# Mutating a nanobody against a Streptomyces CPCC domain

The target was a cysteine-rich CPCC domain-containing protein from Streptomyces, possibly a single domain of it. The site combined strands, loops and a little helix, mixing hydrophobic and charged side chains.

Target sequence: MNKDPEYVCRICGFDFEDVATWECGFPQYVICICCGMESGLEDTDLEKVRNYRAEWVANGALWASPRHQPENWDVLAQMANISAGWR

Starting nanobody: QVQLQESGGGLVQPGGSLRLSCTASESISNLYKVGWYRQISGKERELVARIIIELSSIDYSDSVKGRFTITRDNTKNTVYLQMNSLKRGDTAVYYCNAQSVDDDYLPLIWGQGTQVTVSS

Predicted complex (target, then binder):
């Protein structure tokens, strides 16, 4: 069993820091405030992850909660946080 | 810390209706999301309906669209799930959860669940 929680959004690389999106292989049903994906919904396998990411990027990589978007946000720098298995 | 209490579950015949309530210990206006999930025996928990409070948007799973309605009452700190045209496949424990605005990345808070049984 993988006991390490995941803190990085599988879609967009947003770092939740100390809030797990997946734990012990179970989704936590947390909405990413950047890409809007809720863990456990469209991030359960690589095909779904890539489809959601492609649509999100095609629509302009907009923040689901715009008030949380950092100044000088760099989408490519954030997407570099995505683990190899979810790229 | 926010606490959630579900209520309104019970036994109902196919085609019947129930209304579930999810009452929060503090104002739901400060929450980012409130969602209803269910766990059918032997299966993983799944989304039923959610309301993203900050965006005033509502999502339903395909299996309940047109039959279930999520609403909120800020004066009672309560989110409701109106379940119509119930089917035996809707038998499950129903849970609500909340994602808070107070701590932008607060872990989800879950209720303890309420049983819904659709049986003849």
């Amino acid at each position: 069993m993988n006991k390490d929680p995941e803190y990085v959004c599988r879609i967009c690389g947003f770092d939740f820091e100390d809030v797990a999106t997946w734990e012990c292989g179970f989704p936590q049903y947390v909405i990413c405030i950047c890409c809007g994906m809720e863990s456990g919904l469209e991030d359960t396998d690589l095909e779904k992850v890539r489809n959601y990411r492609a649509e999100w990027v095609a629509n302009g990589a907009l923040w689901a909660s715009p008030r949380h978007q950092p100044e000088n946000w760099d989408v490519l720098a954030q997407m570099a946080n995505i683990s190899a298995g979810w790229r | 810390q926010v606490q959630l209490q579900e209520s309104g579950g019970g036994l109902v015949q196919p085609g019947g209706s129930l209304r579930l309530s999810c009452t929060a210990s503090e104002s739901i206006s400060n929450l980012y999301k409130v969602g209803w999930y269910r766990q059918i025996s032997g299966k993983e928990r799944e989304l039923v309906a959610r309301i993203i409070i900050e965006l005033s948007s509502i999502d339903y799973s395909d299996s309940v669209k047109g039959r279930f309605t999520i609403t909120r009452d800020n004066t009672k700190n309560t989110v409701y799930l109106q379940m119509n045209s119930l089917k035996r496949g809707d038998t499950a424990v129903y849970y609500c959860n909340a994602q808070s605005v107070d701590d932008d990345y607060l872990p989800l808070i879950w209720g303890q669940g309420t049983q819904v049984t659709v049986s003849s």

Every structure and binding effect described here was computed, not measured. Numbering runs sequentially along each chain, without an antibody scheme.

In the starting model, binder Y32, K33, R50, I52 and Q99 surrounded target I31, while K33 and R50 also formed salt bridges with target E38. Framework residues Y37, R45 and W110 lay against target Y29, and binder E54 paired with target R67. Each candidate was compared with its parent, the best design up to that point.

## Y to D at position 32, L to S at 106, L to R at 108

Predicted affinity fell sharply with these mutations. Binder Y32 had covered target I31, I33 and S65, and binder L108 had met target Q28. The candidate could not be placed reliably, leaving the cause unresolved.

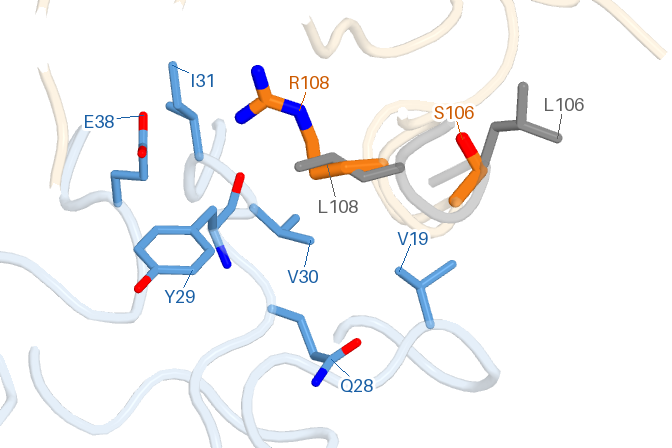
L to R at 108 and L to S at 106, overlaid on the parent's pose near target Q28 and V30, with old side chains gray, new ones orange and target residues blue. These views use one predicted model apiece and draw its polar contacts as dashes; the text goes by what most predictions agree on, which may be fewer bonds.

## Y to F at position 32, R to V at 50

This sequence was predicted to bind far more loosely. No trustworthy pose emerged, but valine could not reproduce binder R50's salt bridge to target E38. Losing the tyrosine hydroxyl may also have mattered.

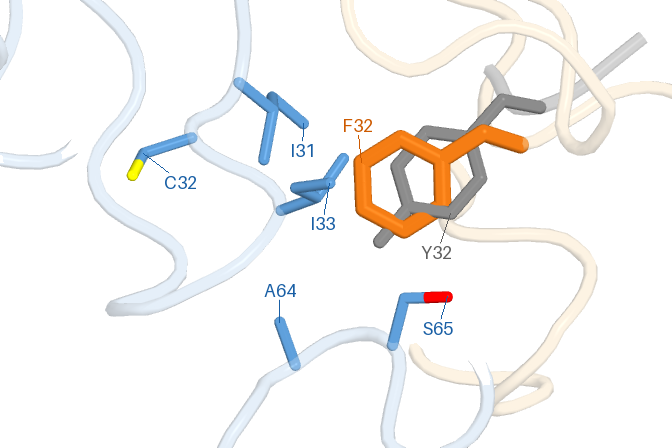
Y to F at 32, beside target I31, I33 and S65.

## E to S at position 54

The mutation loosened the binder's modelled grip. Glutamate had hydrogen-bonded to target S65 and formed a salt bridge with R67, whereas the short, neutral serine held no stable contact. Reach and charge both seemed useful here.

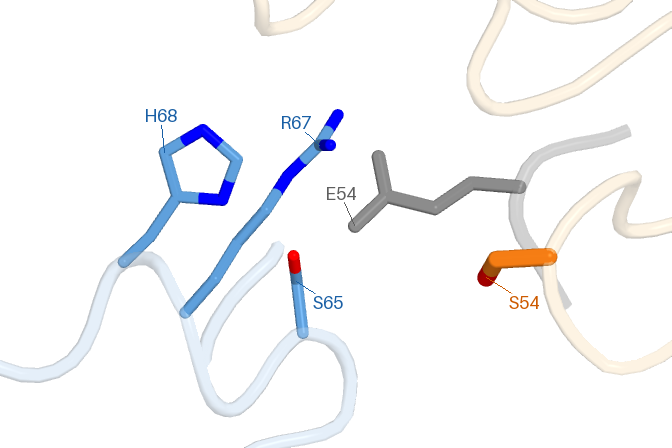
E to S at 54, near target S65 and R67.

## L to V at position 106

With valine in place, predicted binding was enhanced, and the candidate became the parent. Neither residue touched the target consistently, so the contacts did not explain the gain.

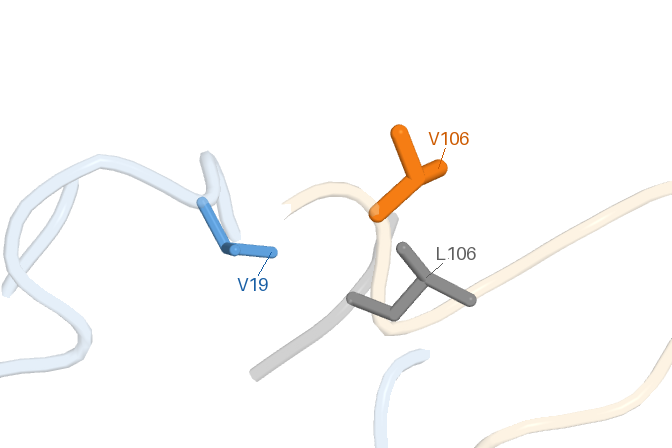
L to V at 106, near target V19.

## Y to N at position 32, E to R at 54, P to R at 107

These mutations would be expected to compromise binding severely. The pose was uncertain, but the binder had given up an aromatic ring against target I31 and replaced target R67's acidic partner with a potentially repulsive positive charge.

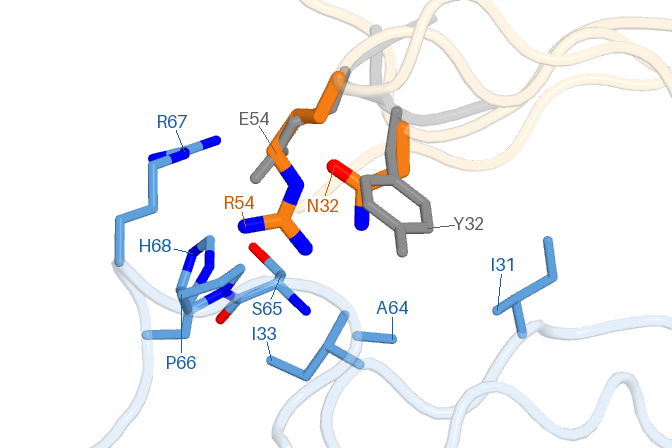
E to R at 54 and Y to N at 32, overlaid on the parent's pose near target I31, S65 and R67.

## D to R at position 104, P to S at 107

The computed outcome was an improvement, and both mutations were carried forward. Aspartate had made no lasting contact, but the longer arginine reached target I33 and H68. That plausibly outweighed the loss of proline's contact with target V19, binder Q99's with target V30, and binder D102's salt bridge to target R67.

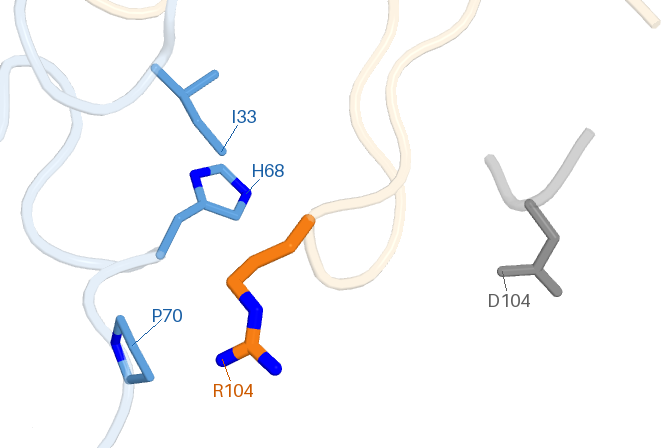
D to R at 104, near target I33, H68 and P70, with the old binder overlaid on the new pose.

## Y to R at position 32, R to L at 50, L to F at 55

Predicted affinity worsened greatly. All three new side chains merely grazed the target. The salt bridge from position 50 to target E38 disappeared, as did binder E54's hydrogen bond to target S65, suggesting disruption across CDR1 and CDR2.

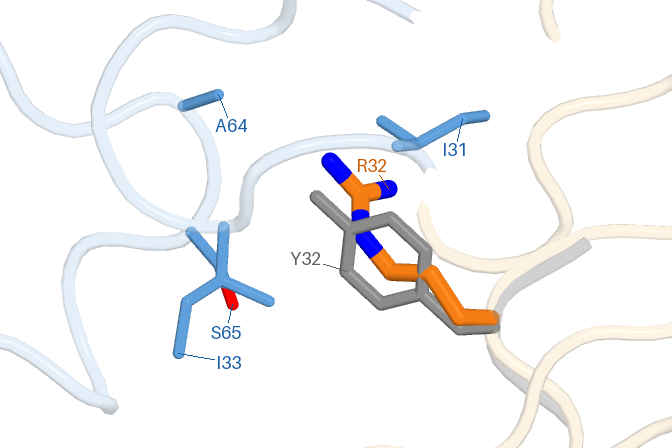
Y to R at 32, near target I31, I33, A64 and S65.

## V to D at position 34, Y to K at 105, L to V at 108

This candidate was predicted to bind more tightly and became the parent. Binder V108 kept leucine's contact with target V30 but not Q28, while positions 34 and 105 had little or no contact. Binder R104 gained a hydrogen bond to the target H68 backbone, a possible benefit that no single mutation could claim.

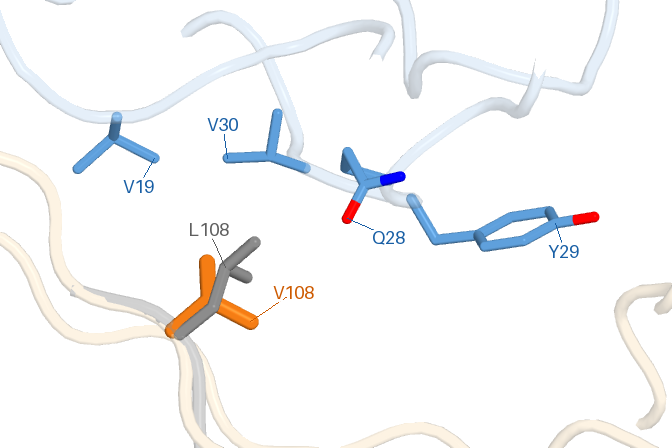
L to V at 108, near target Q28 and V30.

## I to F at position 52, V to I at 101, R to S at 104

Together these mutations greatly loosened the modelled grip. Binder positions 52 and 101 kept their partners, but serine lost arginine's packing against target I33, H68 and P70, along with the backbone hydrogen bond. Binder Y32 also left target I33, so poorer coverage of that patch was a likely contributor.

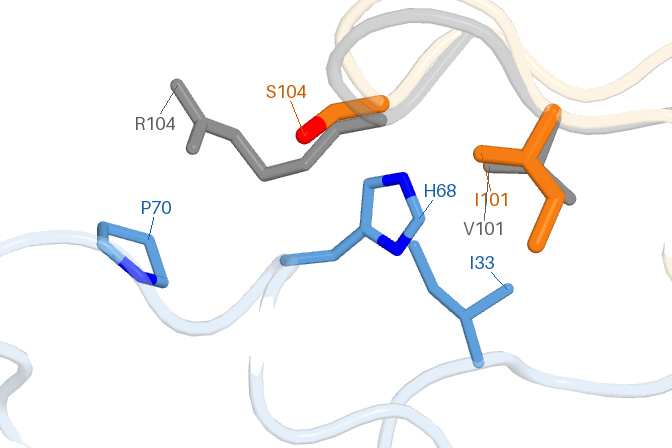
R to S at 104 and V to I at 101, near target I33, H68 and P70.

## Y to H at position 32, V to S at 101, R to S at 104

With these applied, predicted binding was much reduced. Binder S104 managed a hydrogen bond to the target H68 backbone, yet all three positions lost their packing against target I33. Apparently that bond alone could not compensate.

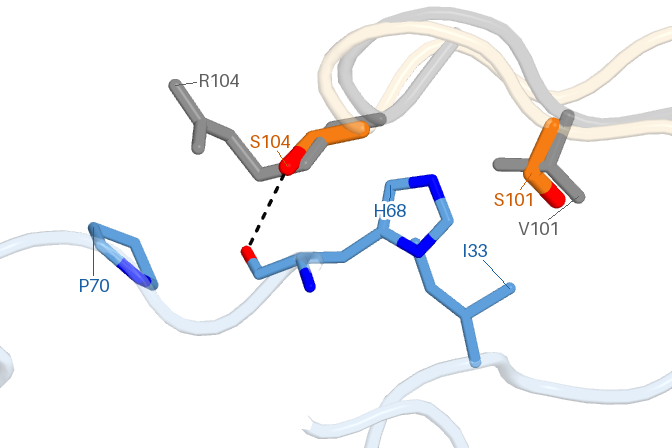
R to S at 104 and V to S at 101, near target I33, H68 and P70.

## V to I at position 106, V to T at 108

This pair would be expected to leave binding about the same, and the parent was retained. Like the valines before them, binder I106 rested on target F16 and binder T108 on target V30. Similar beta-branched shapes seemed sufficient.

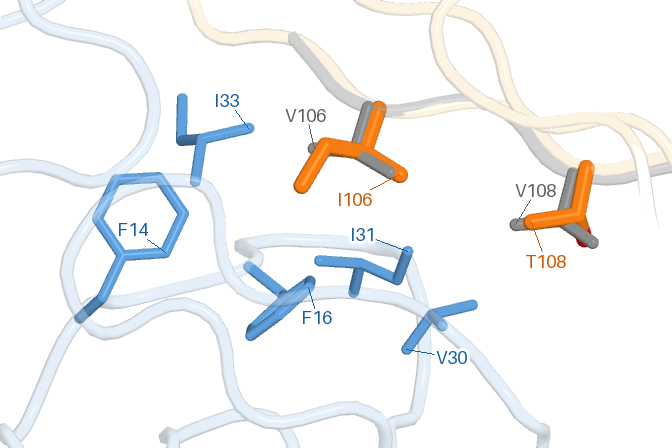
V to I at 106 and V to T at 108, near target F16 and V30.

## Y to F at position 32, I to F at 52, V to G at 108

The result was a large loss in predicted binding, despite added contacts including a salt bridge from binder R50 to target E42. Both phenylalanines kept their predecessors' partners, while glycine lost target V30. That gap or a more flexible CDR3 might have been responsible, though the aromatic mutations could not be cleared.

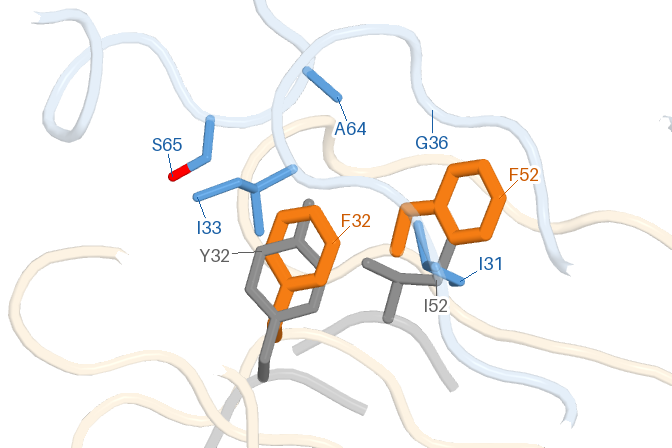
Y to F at 32 and I to F at 52, near target I31, I33 and S65.

## K to Y at position 33, E to L at 54, D to A at 103

Computed affinity dropped steeply. Binder Y33 offered target E38 a hydrogen bond instead of a salt bridge, and lacked lysine's bond to the target Y29 backbone. Binder L54 lay against target A64 and S65, losing R67. New backbone hydrogen bonds elsewhere apparently could not replace the charge pairs.

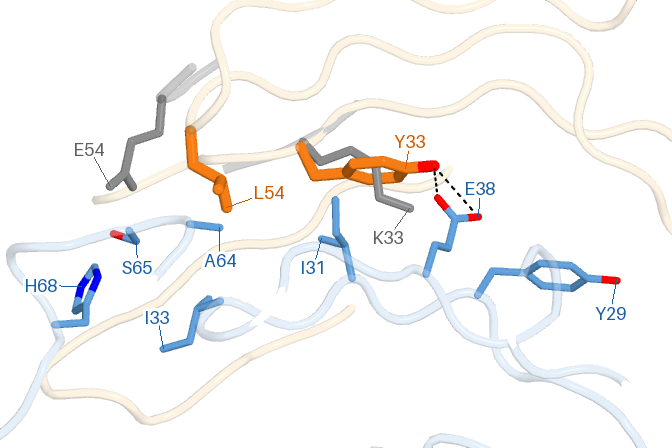
E to L at 54 and K to Y at 33, near target Y29, E38, A64 and S65.

## R to I at position 50, L to W at 55, D to I at 103

This sequence bound more loosely in the prediction. Binder W55 made fuller contact with target A64, and position 103 still only brushed target H68. Isoleucine at 50 lost the salt bridge to target E38 and most contact with I31, probably the greater cost.

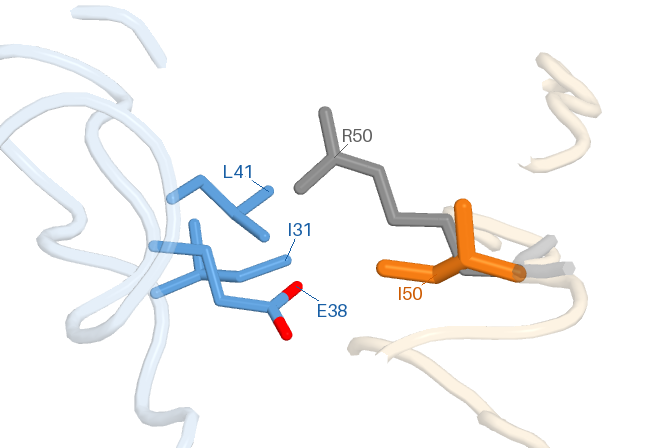
R to I at 50, near target I31, E38 and L41.

## N to G at position 97, V to I at 101

These mutations weakened the predicted grip. Glycine removed a marginal contact with target Y29. Binder I101 still met target I33 and H68, but binder Y32 lost target I33, as in the other candidate carrying I101, hinting at crowding.

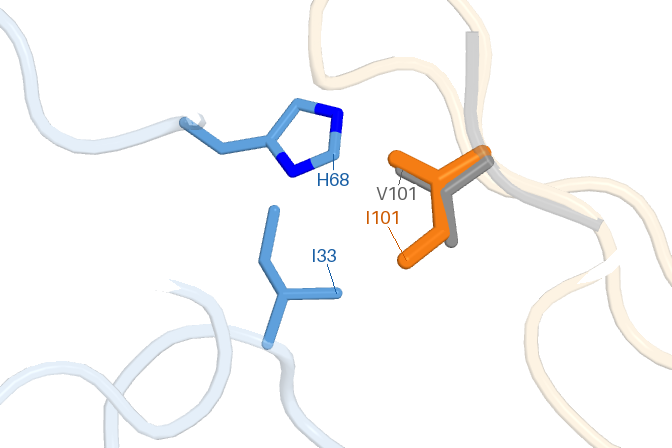
V to I at 101, beside target I33 and H68.

## I to D at position 52, L to N at 55, V to N at 101

With these polar replacements, modelled binding was greatly reduced. Binder D52 only skimmed target I31, and binder N101 did likewise at target I33 and H68. Polar groups presumably made poor partners for those exposed isoleucines.

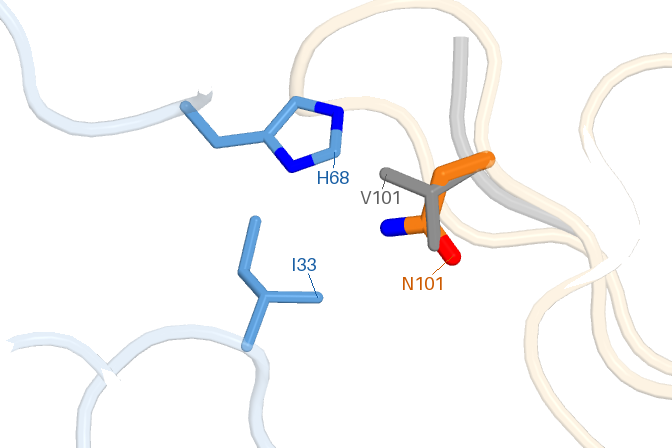
V to N at 101, near target I33 and H68.

## D to T at position 103

This mutation would be expected to leave binding essentially untouched, and it was not kept. Either residue made only glancing contact with target H68, and a new contact between binder R104 and target F14 brought no evident benefit.

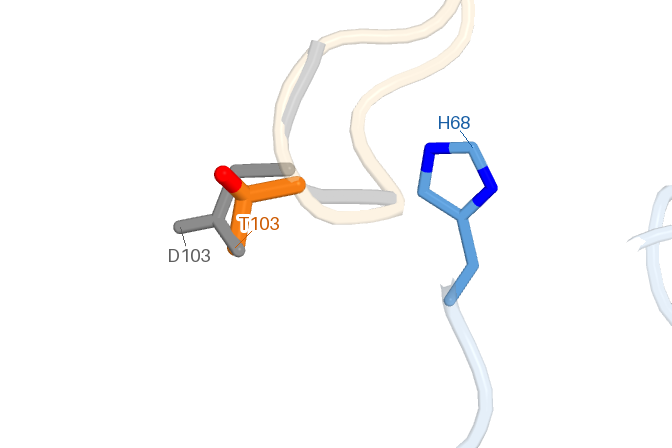
D to T at 103, near target H68.

## The resulting design and what the target favored

The best design, predicted to bind far better than the start and with a confidently modelled interface, carried V to D at position 34, D to R at 104, Y to K at 105, L to V at 106, P to S at 107 and L to V at 108.

Final sequence: QVQLQESGGGLVQPGGSLRLSCTASESISNLYKDGWYRQISGKERELVARIIIELSSIDYSDSVKGRFTITRDNTKNTVYLQMNSLKRGDTAVYYCNAQSVDDRKVSVIWGQGTQVTVSS

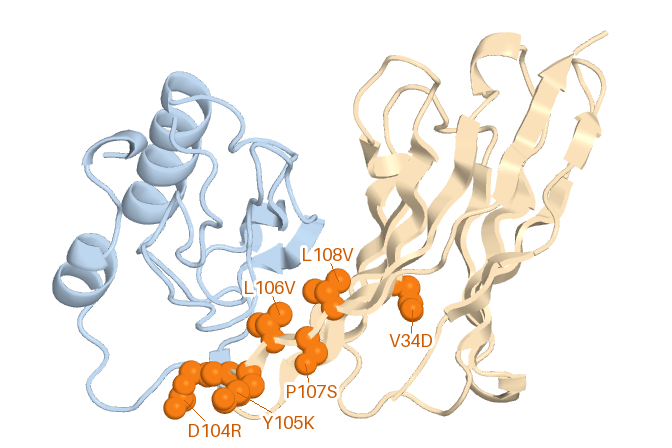
The whole final complex, with the target pale blue, the binder pale orange and side chains that differ from the start as orange spheres.

The predictions favored hydrophobic cover over target I31 and I33, supplied by binder Y32, I52 and V101, with Q99 hydrogen-bonding to the target I31 backbone. Around that core they favored complementary charges: binder K33 and R50 at target E38, and binder E54 at target R67. Framework residues Y37, R45, L47 and W110 also lined the interface but were never varied.

In CDR3, the preferred combination was a long arginine at 104, reaching target I33, H68 and P70, with beta-branched residues at 106 and 108 against target F16 and V30. Binder position 103 tolerated threonine.

The predictions argued against removing the charge pairs, making the hydrophobic core polar, shortening binder R104 or stripping the side chain from position 108. Every candidate replacing binder Y32 also fared far worse. Among these losses, only E to S at position 54 was tested alone, so the other cautions remained inferences from combined mutations.